Minibinder replacements against an Actinomyces bifunctional nuclease family protein

The binder covered a surface made of several strands, their neighbouring loops and a helical stretch near the target's C-terminus. The target was a bifunctional nuclease family protein from Actinomyces, possibly a single domain of it.

Target sequence: MRPMRIVGVRSTATDDGLVAVLLEEGGPGMIAVPVTAREGLALSGMAQGMPPSWLDLLHRCLTAVRAQVIGGLVEVGPDGELLASLELTAGDGQAPLVHCTPGEAIVFASQTELGIRVSDRLLAQQGVDLGEPSVHETVARMRDQLQGARVDDFLP

Starting binder, 86 residues: SKKIVIKFFFKQLKKLIKKVKEGESKKSIKKSAATLLRLLIETGVSEEILMDAAVIILTLANFGPEKVNLKKIKKLKKKAKEEVKK

In silico complex, binder last:
């Protein structure tokens, strides 16, 4: 499992929904995860230090029963579907998983002890690796080519 | 300069769209996607430009060009050109 941070929320490329863009902490992975409008609104508010009141109420309810959300997992199922769970601590020392949507996991777990984590498989299938050595080498060649393009602009 | 890199980025984005349409391997497409995003990061574009580009590029890589509104690409191009004028 790889820890992720939320970089932002944007409309999908077709303007028919929202995605949360996640970056791997300390690593090069990037992925976009679909979220609902309610989830996107919550994430935008949280980024501005204004979490939704229902999130605060949930946390207070869990505290009252000596439980807390400590993390969230986003994974990929056998058919390529996104699967998500919340990681809890319960008052009896159990650590149950609660199935939820990927957007719910991102909203509820983003500011928790363990944060949002995605499976290696999900990142490999639907993410990109910005630090792959061949990517680094290709970018270096492109930057050299662009310096050469300035020279080429003056050559026949 | 950032202006030259931005022009090059959009040429490469067109090539990425072509790779996807021609059915190139997912590994090749994802490498090209990562390359373009890394290029923007190293160029130092604003978070707004990077985020808009990330949505478009990740959508192309995972779902194909029919899931990308050309209007969003034109809008990104306009934003990027305005940013690098300074």
């Amino acid at each position: 499992m790889r820890p992720m941070r939320i970089v932002g929320v944007r409309s999908t490329a077709t303007d028919d929904g929202l995605v949360a863009v996640l970056l791997e902490e300390g690593g090069p992975g990037m992925i976009a995860v679909p979220v609902t409008a309610r989830e996107g609104l919550a994430l935008s508010g949280m980024a501005q230090g204004m979490p939704p009141s229902w999130l605060d109420l949930l946390h207070r309810c869990l505290t009252a029963v000596r439980a807390q959300v400590i993390g969230g997992l986003v994974e990929v199922g056998p058919d390529g579907e996104l699967l998500a769970s919340l990681e809890l601590t319960a008052g009896d020392g159990q650590a149950p998983l609660v199935h939820c949507t990927p957007g719910e996991a991102i909203v509820f777990a983003s500011q928790t002890e363990l944060g949002i984590r995605v499976s290696d498989r999900l990142l490999a299938q639907q993410g990109v690796d910005l630090g792959e050595p061949s990517v680094h080498e290709t970018v270096a060649r492109m930057r050299d080519q662009l310096q050469g393009a300035r020279v080429d602009d003056f050559l026949p | 300069s950032k202006k030259i890199v931005i022009k090059f980025f959009f040429k490469q984005l067109k090539k990425l769209i072509k790779k996807v349409k021609e059915g190139e391997s997912k590994k090749s497409i994802k490498k090209s996607a990562a390359t373009l995003l890394r290029l923007l990061i190293e160029t130092g574009v604003s978070e707004e430009i990077l985020m808009d580009a990330a949505v478009i590029i990740l959508t192309l890589a995972n779902f194909g060009p029919e899931k990308v509104n050309l209007k969003k690409i034109k809008k990104l191009k306009k934003k990027a050109k305005e940013e690098v004028k300074k």

All structures and binding outcomes here came from prediction, and none from experiment.

At the start, binder helices 1 and 2 lay along the target from A124 to R150. Helix 3, the following loop and helix 4 mainly covered the region around target R10 and A32. Each round was made on the template, the best design up to that point, and compared with it.

Round 1. Once K31P was introduced, the predicted interaction weakened. Binder K31 had only grazed target E132, S134 and V135, and proline stayed similarly distant from E132 and V135. With little contact to lose, the likelier cost was to helix 2, since proline lacks the amide hydrogen that a helical hydrogen bond needs.

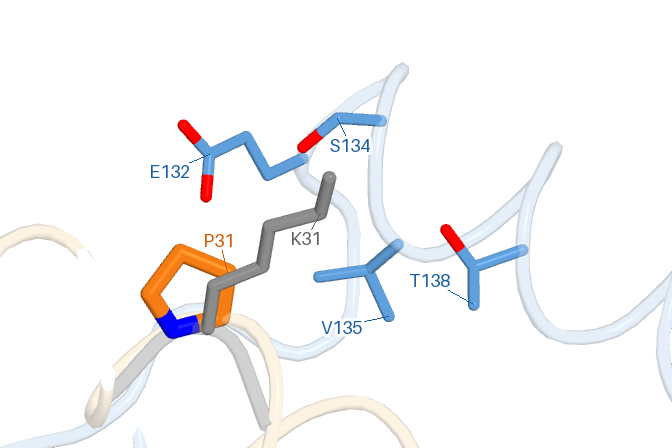
K31P near target E132, S134, V135 and T138, with the old side chain gray, the new one orange and target residues blue. These views use one predicted model apiece and draw its polar contacts as dashes; a bond that most other predictions lack is treated as absent in the text.

Round 2. The E48Y variant probably bound about equally well, according to the prediction. Glutamate and tyrosine in helix 3 both made only marginal contact with target R10, so exchanging the charge for a ring apparently cost and gained little. The template was unchanged.

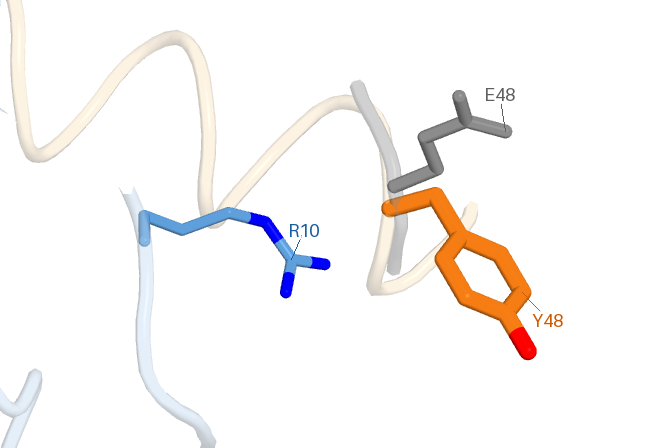
E48Y beside target R10.

Round 3. Following E47D, the binder was expected to bind about as tightly as the template. E47 in helix 3 had brushed target V7 and R10, whereas the shorter aspartate made no lasting contact. Binder N69 gained a hydrogen bond to target D15, with no evident benefit, and the replacement was not kept.

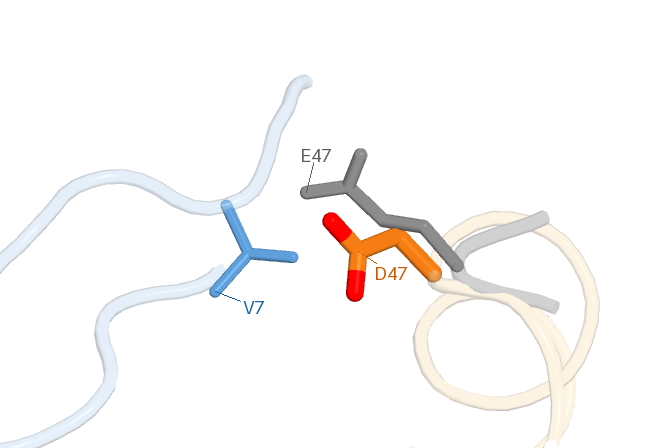
E47D beside target V7.

Round 4. With A34F introduced, the modelled interaction weakened sharply. A34 in helix 2 had rested against target L130 and V135, but the variant could not be placed reliably on the target. A site that fitted a methyl group probably had no room for a phenyl ring.

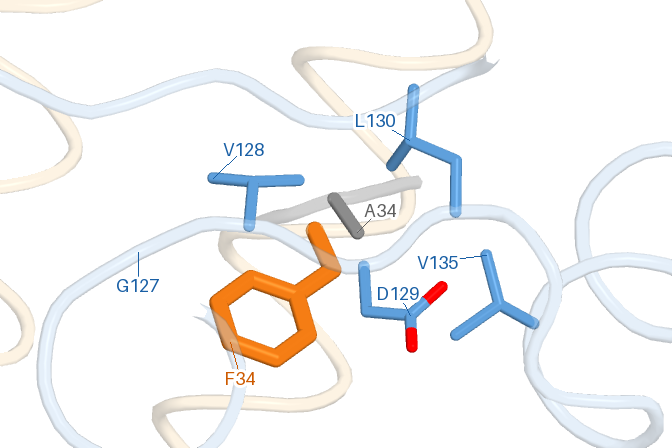
A34F among target G127, V128, D129, L130 and V135.

Round 5. The A34S/K72F variant was predicted to bind worse. Serine kept contact with target V135 but not L130. In helix 4, K72 had hydrogen-bonded to target S11, lain against T12 and A13 and formed a salt bridge with D15, while phenylalanine merely skimmed S11. Binder K30 also lost its bond to the target Q125 backbone, although binder F63 reached target P34. Either a polar group at a nonpolar site or the lost lysine could have been responsible.

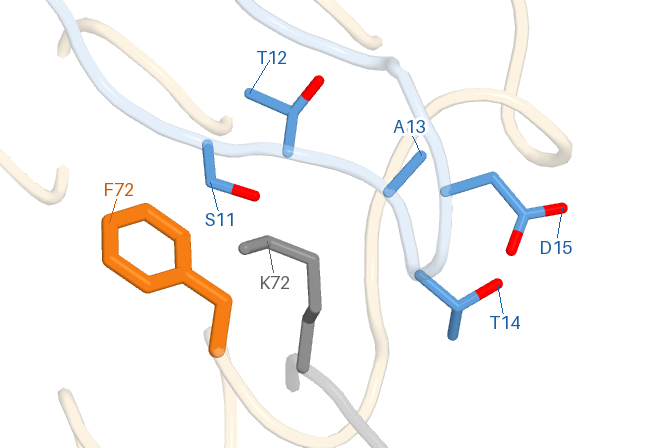
K72F beside target S11, T12, A13, T14 and D15.

Round 6. Following A33D/V55I, the binder was expected to bind far less tightly, and no dependable complex emerged. A33 in helix 2 had sat just within reach of target V128, and V55 in helix 3 had nestled against R10, T12, A13 and V19. A charge beside a hydrophobic residue or extra bulk against the strands might explain it, but the two were not separated.

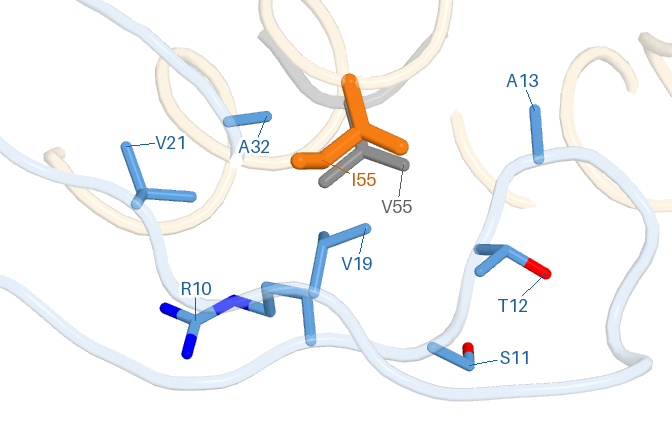
V55I among target R10, S11, T12, A13, V19, V21 and A32.

Round 7. Once T35I/E48D was introduced, the predicted interaction strengthened. T35 in helix 2 had touched target T138 and M142, and isoleucine extended this to V135 and V139, a mostly nonpolar patch suited to a hydrocarbon side chain. D48 formed a salt bridge with target R10, which the longer glutamate had hardly engaged. Either replacement could have contributed, and both entered the template.

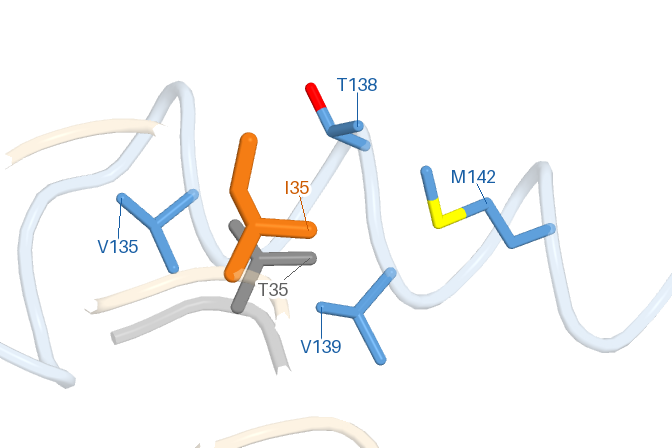
T35I against target V135, T138, V139 and M142.

Round 8. The L39I/L58R variant bound far worse in the prediction and had no trustworthy placement. In the template, binder L39 lay against target V139 and R143, while L58 filled a site formed by M30, I31, A32, G127 and V128. Burying arginine's charge there seemed the likelier problem, though the altered branching at 39 could also have mattered.

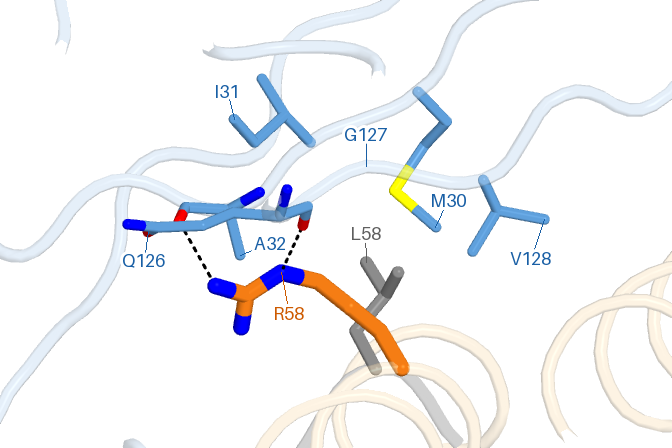
L58R among target M30, I31, A32, Q126, G127 and V128.

Round 9. Following L37A, the binder was expected to bind less tightly. In this template, L37 in helix 2 only skirted target M30, V128 and L130, and alanine remained loosely near M30 and L130. Binder L39 lost its contact with target V139. The leucine may have steadied helix 2, as its direct contacts explained little.

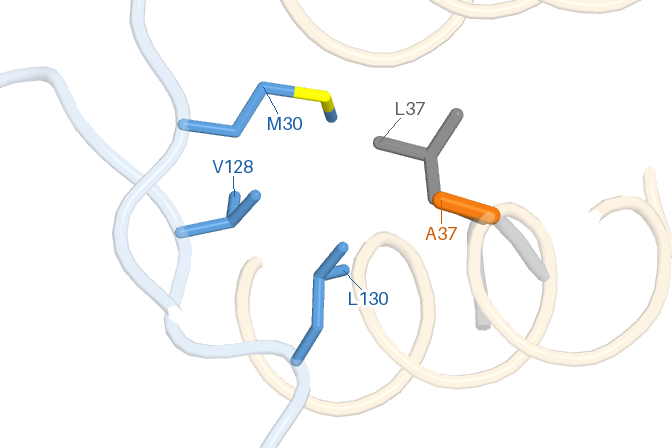
L37A near target M30, V128 and L130.

Round 10. With K26H introduced, the modelled interaction persisted essentially unaltered. K26 in helix 2 had scarcely met target Q125, and histidine hydrogen-bonded to that residue's backbone. A bond at the rim may simply have replaced one to water, and the template stayed as it was.

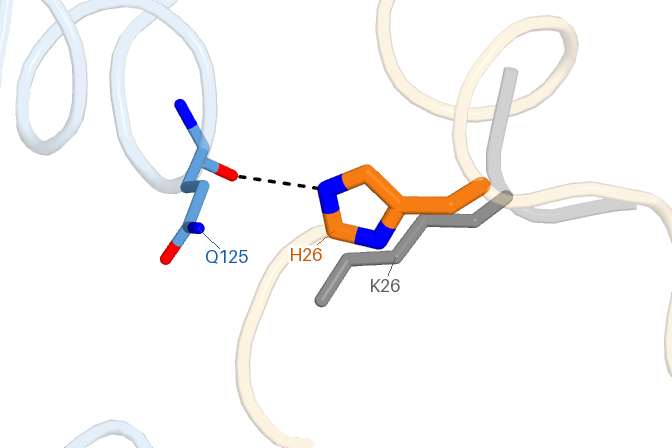
K26H beside target Q125.

Round 11. The A33T/L58F variant was predicted to bind worse. Threonine pressed on target V128, which alanine had only grazed, and phenylalanine met the same target residues as leucine. Binder N62, however, no longer nestled against target Q126. Added bulk at either position may have eased helix 3 away, and threonine also favors helices less than alanine does.

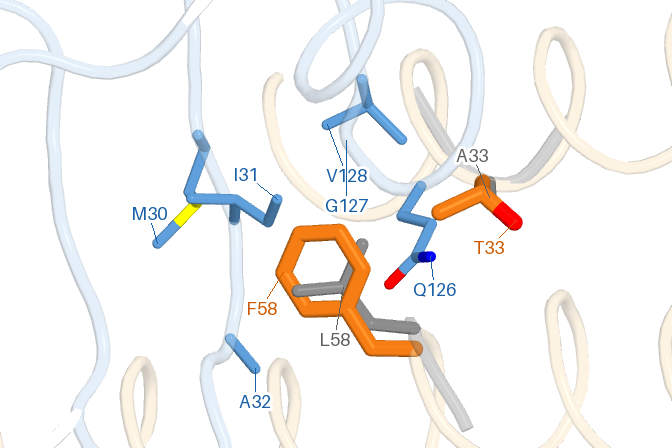
L58F and A33T near target M30, I31, A32, Q126, G127 and V128.

Round 12. Following I4F, the binder was expected to bind less tightly. I4 in helix 1 had leaned on target L146 and R150, whereas phenylalanine left both for F154. Binder L39 also lost target R143, while N69 gained T14. The aromatic pairing apparently did not make up for the snug aliphatic fit.

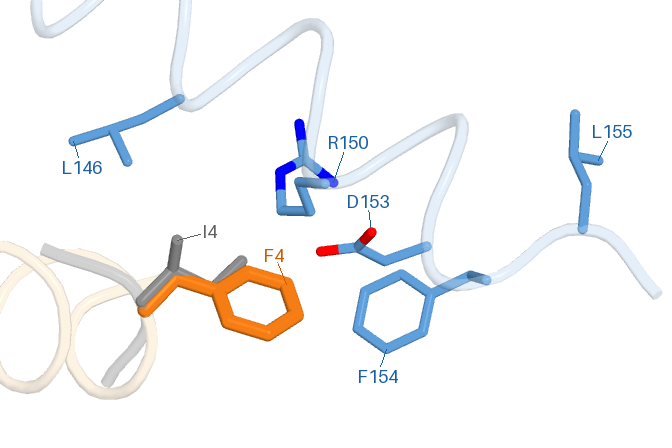
I4F near target L146, R150, D153, F154 and L155.

Round 13. Once I35M was introduced, the predicted interaction weakened. Methionine kept target T138, V139 and M142 but missed V135. Binder L58 also lost target M30, while N69 gained T14. Like the original threonine, methionine left V135 uncovered, suggesting that this patch favored isoleucine's branched shape as well as its nonpolar character.

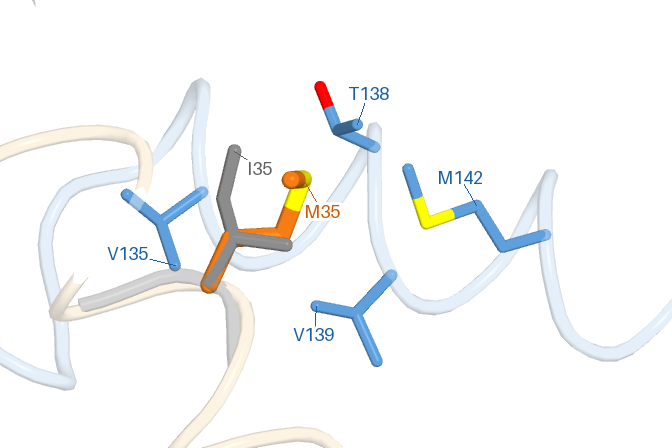
I35M against target V135, T138, V139 and M142.

Round 14. The K67L variant probably bound about equally well, by the computed outcome. K67, in the binder loop, had hovered near target A13 and T14, and leucine settled against T14. This peripheral contact presumably buried too little surface to matter, and it was not carried forward.

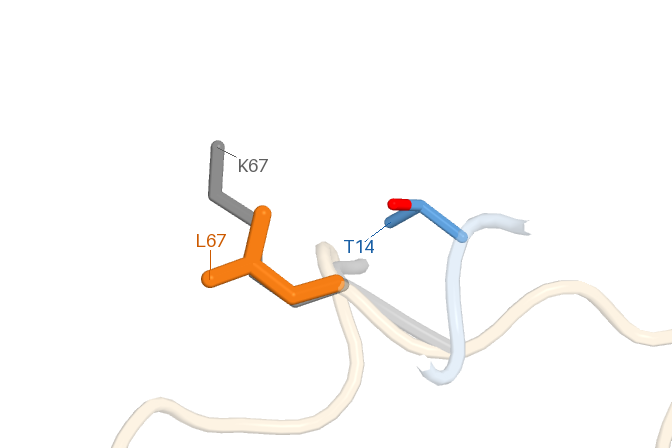
K67L beside target T14.

Round 15. Following V55M, the binder was expected to bind less tightly. Methionine retained valine's contacts with target R10, T12 and A13 but lost V19. A longer side chain that engaged less of the target suggested a cramped site.

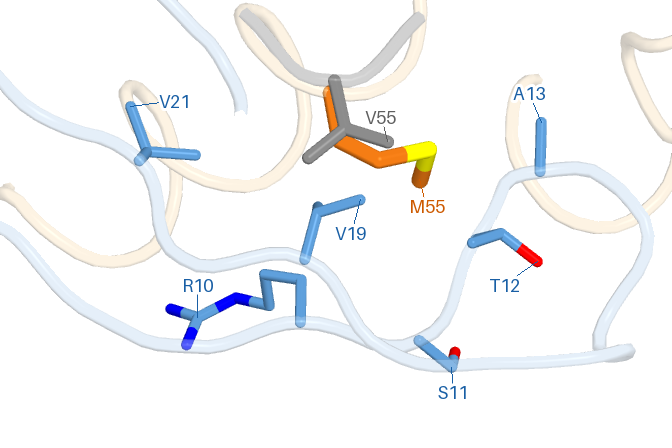
V55M among target R10, S11, T12, A13, V19 and V21.

Round 16. With F8M/I41L introduced, the modelled interaction weakened. Methionine in helix 1 met target M142 and L146, as phenylalanine had, and both side chains at 41 only brushed L130. Binder Q12 gained contact with target M142. These contacts did not explain the decline, though losing the broad, rigid ring was one possibility.

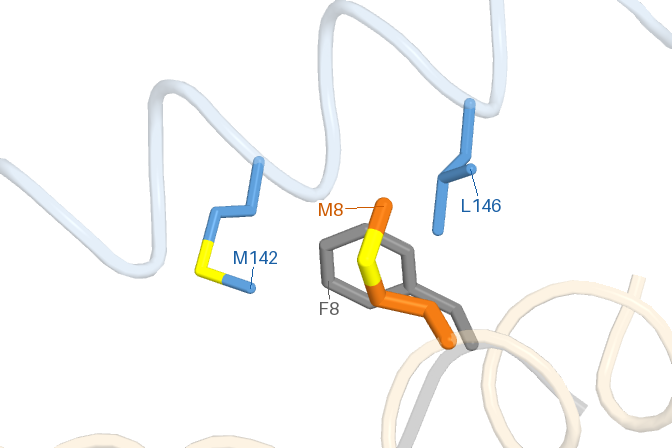
F8M against target M142 and L146.

Round 17. The V55A variant was predicted to bind better. Alanine kept only target R10, giving up T12, A13 and V19. Binder N69 moved its backbone hydrogen bond from target A13 to T12 and settled against A13 and T14, while binder T59 and V68 lost A13. Together with the methionine result, this suggested that a small side chain let helix 3 and the loop seat more comfortably. V55A joined the template.

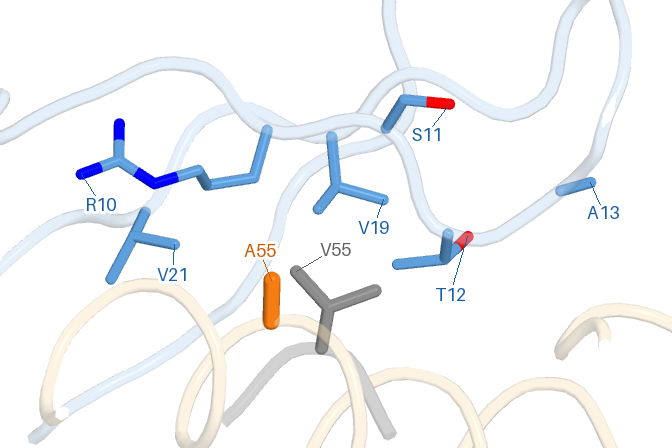
V55A among target R10, S11, T12, A13, V19 and V21.

Round 18. Following M51A, the binder was expected to bind more tightly. M51 in helix 3 had touched target V7, R10 and V21, and alanine kept V7 and R10. Binder E47 now formed a salt bridge with target R5 and lay against V7, and the D48 backbone hydrogen-bonded to target R10. Removing bulk probably let this end of the helix approach the strands, and the replacement was kept.

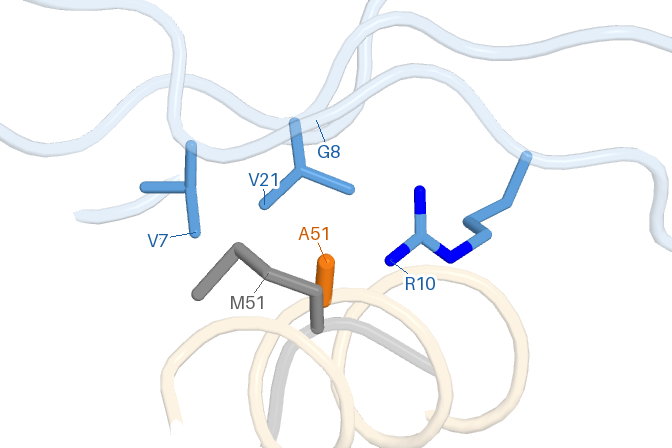
M51A beside target V7, G8, R10 and V21.

The best design overall carried T35I/E48D/M51A/V55A. It was predicted to bind far better than the starting binder, with a confidently modelled interface.

Final sequence: SKKIVIKFFFKQLKKLIKKVKEGESKKSIKKSAAILLRLLIETGVSEDILADAAAIILTLANFGPEKVNLKKIKKLKKKAKEEVKK

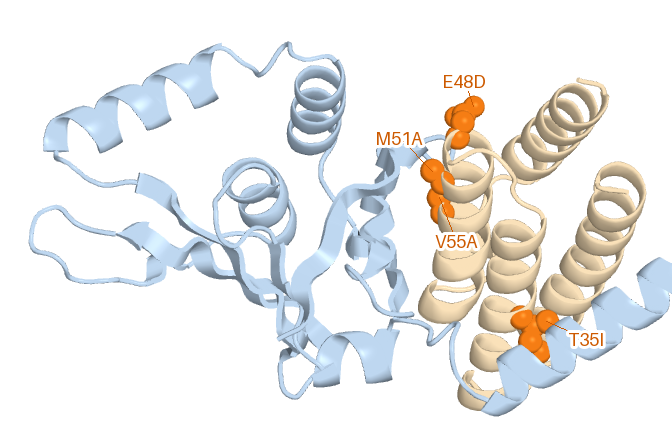
The final complex, with the target pale blue, the binder pale orange and side chains that differ from the start as orange spheres.

Against the target's strands, the predictions favored a low-profile helix 3, with alanine at binder positions 51 and 55. Acidic side chains flanked this face in the final model, E47 pairing with target R5, and D48 and D52 with R10. Leucine at 58 occupied the site around target M30, I31, A32 and V128, and both variants that replaced it fared worse, though each carried a second replacement.

Along the target's helical stretch, the predictions favored well-fitted nonpolar side chains: isoleucine at binder position 4 against target L146 and R150, alanine at 34 against V135, isoleucine at 35 across V135 to M142, and a supporting leucine at 37. F8 and L39 completed this face. Binder K30, R38, N62 and N69 hydrogen-bonded to the target backbone and E42 paired with target R143, although these positions were never varied.

The predictions argued against proline at 31, aromatic rings at 4 or 34, and methionine at 35, 51 or 55. Less certainly, they disfavored charges at 33 or 58 and the loss of F8 or K72. New rim contacts at 26 and 67 made little predicted difference.